Q: What is the target?

A: It is the protein with UniProt accession A7UA95, possibly just one domain of it. The structures and binding effects described here, however plausible, are predictions rather than measurements.

Q: The target sequence is: ASLSLLSISDLVPDLQFIFFWMSNAIEILYFIQQKSPAYMQTIELMDDKAGSKESLLSATISANEEAMTILEEVIMYTFQQCVYYITKTLYVVLPGLLDCNPFGTEPSSEQCRRAAGVCVCAVCVMPEAVRRVVSVFQTTSDLLQQYQVHSEIQSQMFAYLFFFTNVSLFNQLIDKGPARGWFQRSRVLQIQASVKILLDWAKGAGHNHLAQKFFAKFCSTVTILASPPQQLSQMSWKALCAEHPSLKPVQLHRILTQYQLMAELGPLPIWQPSSEDEAYIYRTVDLLESFENH

The starting minibinder, 81 residues long, is: SKVRITIEVEGPPEVAEILAEVIRFLAEEAGAEEVEVRVEDGRVTITITGLSEEMAKYLLELIKRLAEKYGVKVTYEIEEL

In silico complex, binder last:
């Protein structure tokens, strides 16, 4: 079946079963880990004149280690399956962030008046495209809480989801942005506002530090593109690299090239790469990011 | 609707028996009404009764993945109750 129309709500039943199995495997693993020292201590206190104590202890250690290895594989497999389904959905919905307008989507006159009266009148309207992305993150959060998944595994899952979001949006912007008009200033400001809605969700959900770390490249890109020309034209190459360490030289060079075209600026001497970076600004192999996790 | 799954595991006995024990723990935590493990002539047979069809399918997919990784052959039958 095609995944092009897939929503996260269609996957919730499958995700519920996968999270259920993952949580059970985690619980059994912790039980074995907590009980193993006590059981080993009991064996060591046994009085065994036939010498079978050492054989029993060795066999018990081996069986526990093999059981824990299998459970760790179950946890890893179920984690990968969750990530697979969630990122398939994210891959489909993320491009909409680049095309939506959080400022200019005007509801009917009645909807505008109601929005103004219910204390949301001063903020961006959440476009359907942004709502779909946030729904993926929110549904994931809800499932992790429902099954009481250990906080380390929750952090790993959201770290990967922000990483995936970063790579997907960055690669699409760089690759398709010129043809799609995504580098025009009004569009960039709309993208920045849409990204802020997702970042506000991450902050409210307690994942701000993960978003800051794993979503940095796309956010830096948008920050540069959204900068006023008077401000950006006074920042040297070295200053930009220092402010945006997540960007590789080839990436920063491409972003500045697109900015110059959009702002109708000629080449600027202060944007000349440092001598160290000059060899790297044309390494096209480094332009797009890999979805492989390091 | 509830089902009965009969799973046969063929492979190195120490791996097959540990895998069967893990499967039994998972089935019991998932709410299986009965889990039976038999070891005969180097084969391990696991019968799990009382899981929903949907839970049984996810368990079987997990078991197939584990069997492939650990080099044991798994065959199974599903029977509606």
């Amino acid at each position: 079946a095609s995944l092009s129309l897939l929503s996260i709500s269609d996957l919730v039943p499958d995700l519920q079963f996968i999270f259920f199995w993952m949580s059970n495997a985690i619980e059994i693993l912790y039980f074995i880990q907590q009980k193993s020292p006590a059981y080993m201590q009991t064996i060591e206190l046994m009085d065994d004149k036939a010498g079978s104590k050492e054989s029993l202890l060795s066999a018990t250690i081996s069986a526990n280690e093999e059981a824990m290895t299998i459970l760790e594989e179950v946890i890893m497999y179920t984690f990968q399956q969750c990530v697979y389904y969630i990122t398939k959905t994210l891959y489909v919905v993320l491009p909409g962030l680049l095309d939506c307008n959080p400022f200019g989507t005007e509801p009917s006159s009645e909807q505008c008046r109601r929005a103004a009266g219910v204390c949301v009148c001063a903020v961006c309207v959440m476009p359907e495209a942004v709502r779909r992305v946030v729904s993926v993150f929110q549904t994931t959060s809800d499932l992790l809480q429902q099954y009481q998944v250990h906080s380390e595994i929750q952090s790993q899952m959201f770290a990967y989801l922000f990483f995936f979001t970063n790579v997907s949006l960055f690669n699409q912007l760089i690759d398709k942005g010129p043809a799609r008009g995504w580098f025009q200033r009004s569009r960039v400001l709309q993208i920045q506002a849409s990204v802020k809605i997702l970042l506000d969700w991450a902050k409210g959900a307690g994942h701000n530090h993960l978003a800051q770390k794993f979503f940095a490249k796309f956010c830096s890109t948008v920050t540069i593109l959204a900068s006023p020309p008077q401000q950006l034209s006074q920042m040297s190459w070295k200053a930009l690299c220092a402010e945006h360490p997540s960007l590789k030289p080839v990436q920063l060079h491409r972003i500045l090239t697109q900015y110059q075209l959009m702002a109708e600026l000629g080449p600027l001497p202060i944007w000349q790469p440092s001598s160290e970076d000059e060899a790297y600004i044309y390494r096209t192999v480094d332009l797009l990011e890999s979805f492989e996790n390091h | 609707s509830k089902v009965r799954i009969t799973i046969e595991v063929e492979g190195p006995p120490e791996v097959a028996e540990i895998l069967a024990e893990v499967i039994r723990f998972l089935a019991e935590e998932a709410g299986a009404e009965e889990v039976e493990v038999r070891v005969e002539d180097g084969r391990v047979t696991i019968t799990i009764t009382g899981l929903s069809e949907e839970m049984a399918k996810y368990l079987l997919e997990l078991i197939k993945r584990l069997a492939e990784k650990y080099g044991v052959k798994v065959t199974y039958e599903i029977e509606e109750l």

Which site is involved?

A: A helical surface of the target, with nonpolar residues such as Phe17, Trp21, Ile28, Ile70 and Val74, along with Tyr77 and the acidic Asp14, Glu27 and Glu73.

Q: How does Leu66Ile, in the binder's second helix, compare with the start?

A: The start has no reliable docked position, so Leu66 has no assignable contacts. The variant probably does just as poorly. Rebranching this side chain settles no binding mode, and the start remains the current lead.

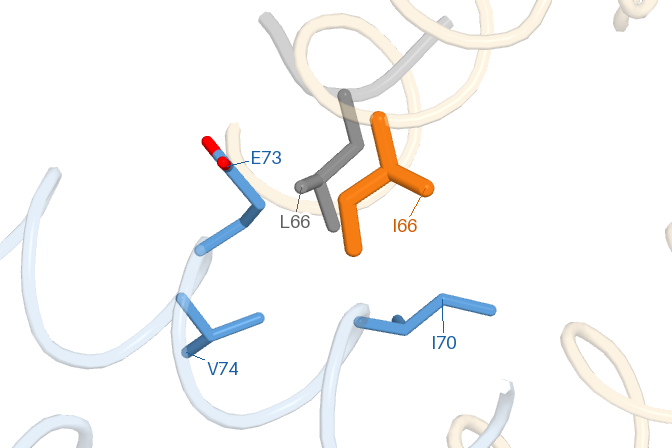
Leu66Ile near target Ile70, Glu73 and Val74, with the old side chain gray, the new one orange and target residues blue. The close-ups each come from a single predicted structure, whose polar contacts are dashed; only those that persist from model to model count as bonds in the text.

Q: Could Phe25Trp/Arg65Leu, one mutation in each helix, boost binding?

A: Neither original residue has a defined partner, and predicted binding stays equally poor. A larger ring and a nonpolar replacement for arginine still leave the docking uncertain, so neither is kept.

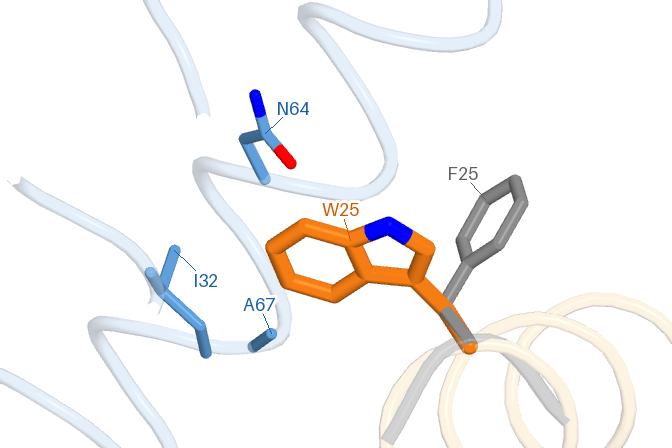
Phe25Trp, with the binders superposed, near target Ile32, Asn64 and Ala67.

Q: Is Phe25Trp/Met55Phe a favourable change?

A: Like Phe25, Met55 in the second helix has no trustworthy contacts. The change is predicted to be neutral. Extra aromatic bulk on both helices fails to anchor the binder, and the start stays.

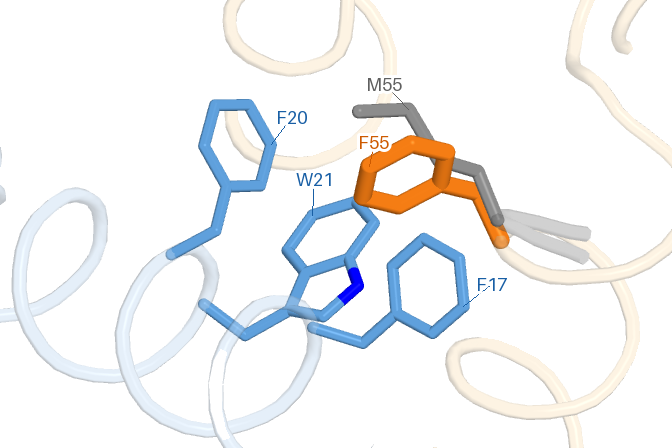
Met55Phe near target Phe17, Phe20 and Trp21.

Q: How does Arg65Tyr alone compare with the current lead?

A: Arg65 has no established partner. This variant probably outperforms the start by a wide margin and becomes the current lead. The binder now docks convincingly, with Tyr65 hydrogen-bonding to target Glu73 and resting against target Tyr77. Tyrosine plausibly suits this spot by offering both a hydroxyl and a ring.

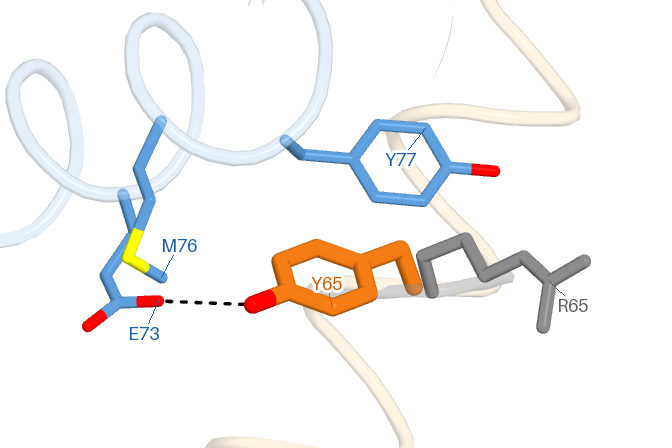
Arg65Tyr near target Glu73, Met76 and Tyr77.

Q: Could Val22Ile/Phe25Trp/Tyr65Arg strengthen binding?

A: In the first helix, Val22 touches target Ala67, Ile70 and Leu71, and Phe25 meets target Ile28. Tyr65 holds target Glu73 and Tyr77. Binding likely falls sharply, and the variant is dropped. No dependable docking remains. Losing Tyr65 is a reasonable suspect, though the mutations are not separated.

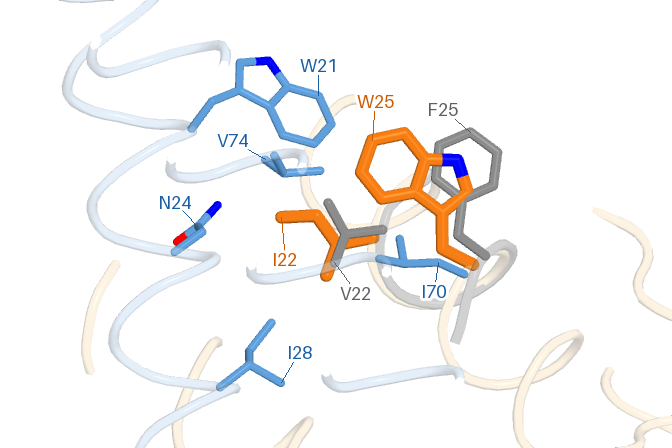
Val22Ile/Phe25Trp, with the binders superposed, near target Trp21, Asn24, Ile28, Ile70 and Val74.

Q: Would Ile18Phe/Phe25Trp/Tyr65Arg be favourable?

A: Binder Ile18, in the first helix, lies against target Ala63, Glu66, Ala67 and Ile70, while the other two positions cover target Ile28, Glu73 and Tyr77. The prediction is strongly unfavourable, so the current lead stands. The binder's placement becomes uncertain, perhaps through crowding by the new phenylalanine, loss of Tyr65, or both.

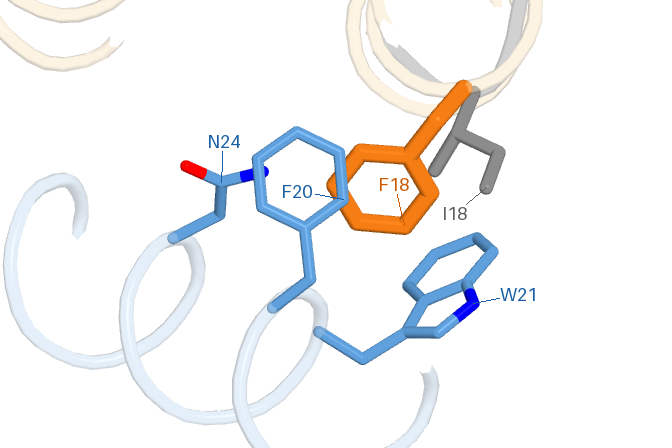
Ile18Phe, with the binders superposed, near target Phe20, Trp21 and Asn24.

Q: How does Glu21Leu/Phe25Trp/Tyr65Arg measure up?

A: Binder Glu21, in the first helix, makes no lasting target contact, and Phe25 and Tyr65 start with the same partners as before. The variant probably about matches the current lead and is not adopted. Trp25 reaches target Ile28, Ile32, Tyr39 and Ala67, while Arg65 forms a salt bridge with target Glu73 and leans on target Tyr77. Arginine can therefore serve here in some settings. Leu21 has no steady partner either, so the contacts do not explain why this combination holds.

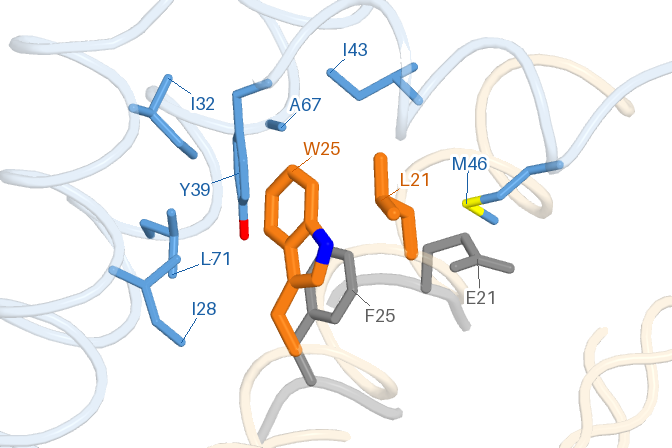
Glu21Leu/Phe25Trp with target residues including Ile28, Ile32, Tyr39 and Ala67.

Q: Could Phe25Trp/Ala30Met/Tyr65Arg raise affinity?

A: Ala30, late in the first helix, sits against target Phe20 and Trp21. Phe25 meets target Ile28, and Tyr65 target Glu73 and Tyr77. Predicted affinity drops steeply, and nothing is kept. The binder has no clear placement. Methionine may be too long for the space alanine fills, but removing Tyr65 confounds that reading.

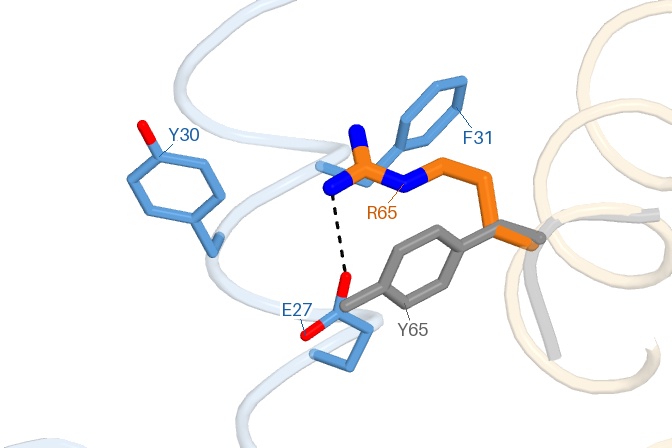
Tyr65Arg, with the binders superposed, near target Glu27, Tyr30 and Phe31.

Q: Is Glu29Gln/Met55Trp/Leu59Ser/Tyr70Lys favourable for binding?

A: Glu29, in the first helix, touches target Asn24 and Ile28, close to the like-charged target Glu27. In the second helix, Met55 contacts target Phe17, Phe20 and Trp21, Leu59 meets that same tryptophan, and Tyr70 covers target Ile70 and Glu73. The set is predicted to be very unfavourable and is discarded. No reliable complex emerges, possibly because three packing side chains change size or polarity at once.

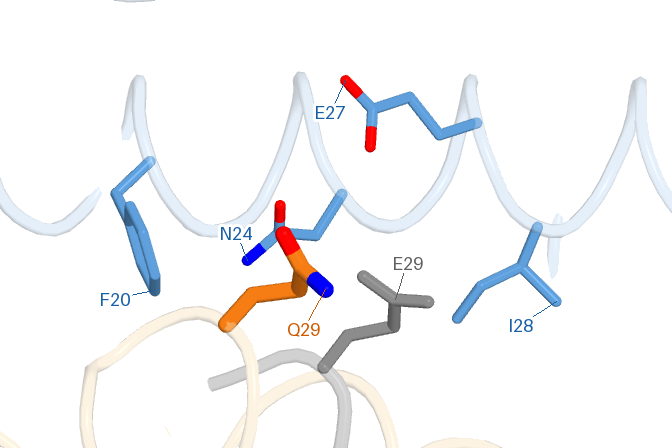
Glu29Gln near target Phe20, Asn24, Glu27 and Ile28.

Q: How does Phe25Trp/Glu54Arg/Tyr58Phe/Leu62Ile/Leu81Lys compare?

A: Phe25 touches target Ile28. Along the second helix, Glu54 meets target Phe17, Tyr58 target Ile18 and Trp21, and Leu62 target Trp21, Val74 and Tyr77. Leu81, at the binder's tail, has no steady partner. The variant probably far outperforms the current lead, and replaces it.

Trp25 spans target Ile28, Ile32 and Ala67. Arg54 keeps target Phe17 and adds a salt bridge to target Asp14. Phe58 contacts target Phe17, Ile18, Trp21, Tyr77 and Thr78. Ile62 retains leucine's partners, and Lys81 stays unengaged. Elsewhere, binder Leu19 gains target Ile70, Leu26 trades target Trp21 for Val74, and Ala30 loses target Phe20. Broader packing and the new charge pair may explain the gain, but no single mutation can be credited.

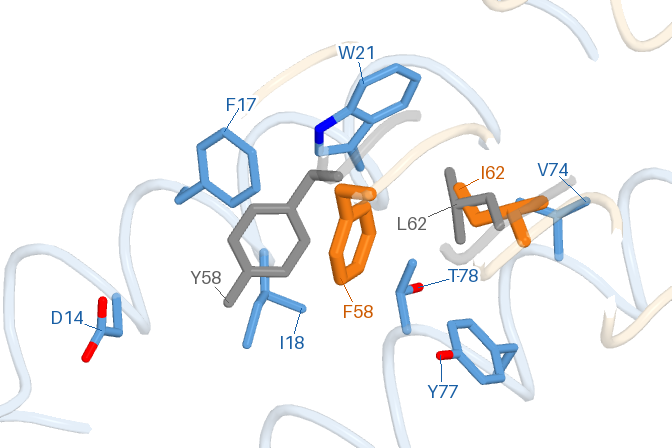
Tyr58Phe/Leu62Ile with target residues including Phe17, Ile18, Trp21, Val74 and Tyr77.

Q: Could Phe58Tyr/Glu61Met boost binding?

A: Phe58 has the partners just described, while Glu61, a helical turn away, only grazes target Tyr77. Binding likely improves slightly, making this the current lead. The restored Tyr58 hydrogen-bonds to target Asp14 and lies against target Phe17 and Ile18, while Met61 settles on target Tyr77. Binder Leu26 shifts from target Val74 to Trp21 and Asn24, and Ala30 regains target Phe20. However, Met55 loses packing against target Trp21, as does Tyr65 against target Glu73. These trades may be why the gain is small.

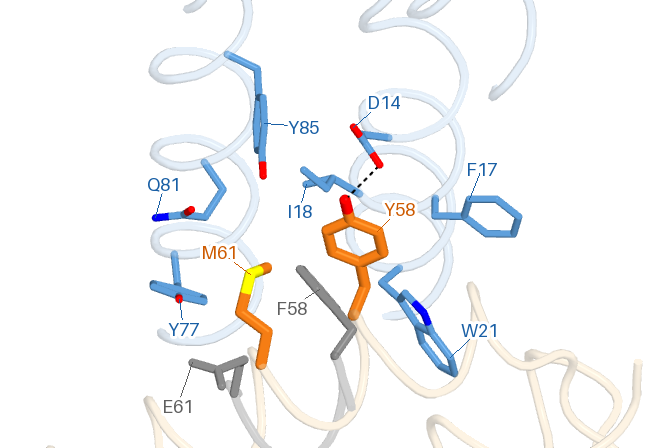
Phe58Tyr/Glu61Met with target residues including Asp14, Phe17, Ile18 and Tyr77.

Q: Would Arg54Met/Leu59Trp/Met61Trp be a favourable change?

A: Arg54 engages target Asp14 and Phe17, Leu59 touches target Trp21, and Met61 target Tyr77. The computed effect is strongly unfavourable, so the current lead stays. Convincing docking disappears. Methionine cannot form the salt bridge, and two tryptophans may overfill this helix face.

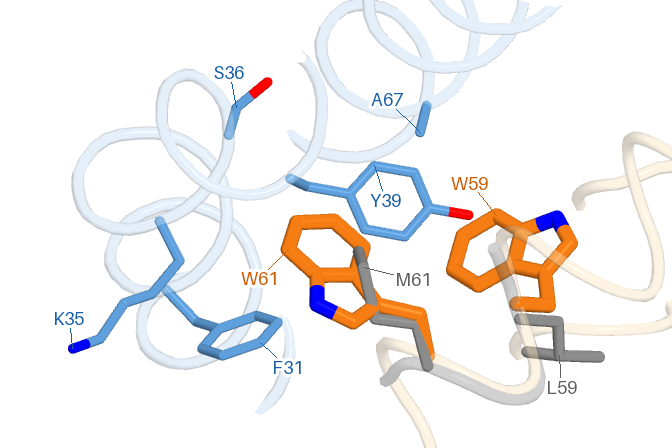
Leu59Trp/Met61Trp, with the binders superposed, near target Phe31, Lys35, Ser36, Tyr39 and Ala67.

Q: How does Met61Glu/Tyr70Phe fare against the current lead?

A: Met61 rests on target Tyr77, and Tyr70 on target Ile70 and Glu73. The variant probably underperforms by a wide margin and is set aside. Glu61 hardly reaches target Tyr77, and although Phe70 keeps tyrosine's partners and adds target Thr69, binder Lys69 loses its salt bridge to target Glu73. The previous lead carries Glu61 and is only slightly behind, which hints that the Tyr70 hydroxyl matters, though it is never removed by a lone mutation.

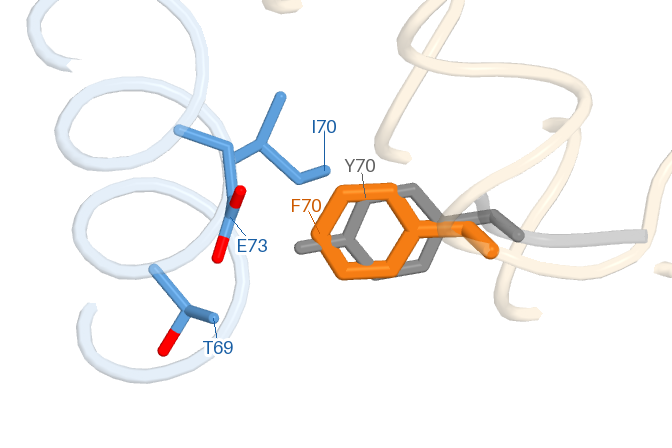
Tyr70Phe near target Thr69, Ile70 and Glu73.

Q: Could Glu29Lys increase affinity?

A: Glu29 touches target Asn24 and Ile28, with the negative charge of target Glu27 nearby. Binding likely stays about level, so the mutation is not kept. Lys29 preserves both contacts and forms a salt bridge with target Glu27. The cost of drawing those charges out of water may offset their attraction.

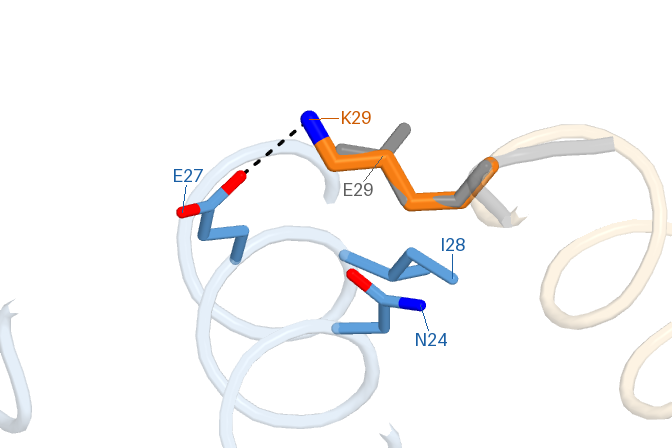
Glu29Lys near target Asn24, Glu27 and Ile28.

Q: Which design is best overall?

A: The one carrying Phe25Trp/Glu54Arg/Glu61Met/Leu62Ile/Arg65Tyr/Leu81Lys. It is predicted to bind far better than the start, with a confidently modelled interface.

Its sequence is: SKVRITIEVEGPPEVAEILAEVIRWLAEEAGAEEVEVRVEDGRVTITITGLSERMAKYLLMIIKYLAEKYGVKVTYEIEEK

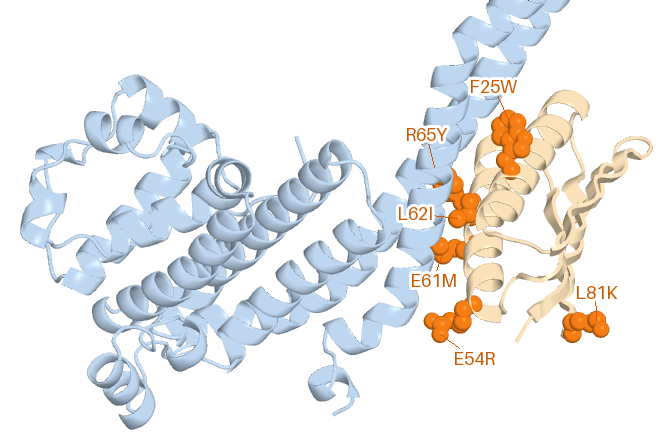
The final complex, with the target pale blue, the binder pale orange and side chains that differ from the start as orange spheres.

Q: What does this target want from a binder?

A: The predictions favour two helices with a largely nonpolar face. On the first, Ile18, Leu19 and Val22 gather around target Ile70, Trp25 covers target Ile28 and Ile32, and Leu26 and the small Ala30 meet target Trp21. On the second, medium-sized hydrophobic residues at 55, 59, 61 and 62 fit the target's aromatic rings.

They also favour partners for two target acids: Arg54 and Tyr58 for Asp14, and Tyr65 and Lys69 for Glu73, with binder Tyr70 alongside. Tyr65 has the clearest individual support, whereas pairing with target Glu27 brings no evident gain. Though the evidence comes from combined mutations, the predictions argue against extra bulk at binder positions 18, 22 and 30, tryptophan at 55, 59 or 61, serine at 59, and replacing Tyr70.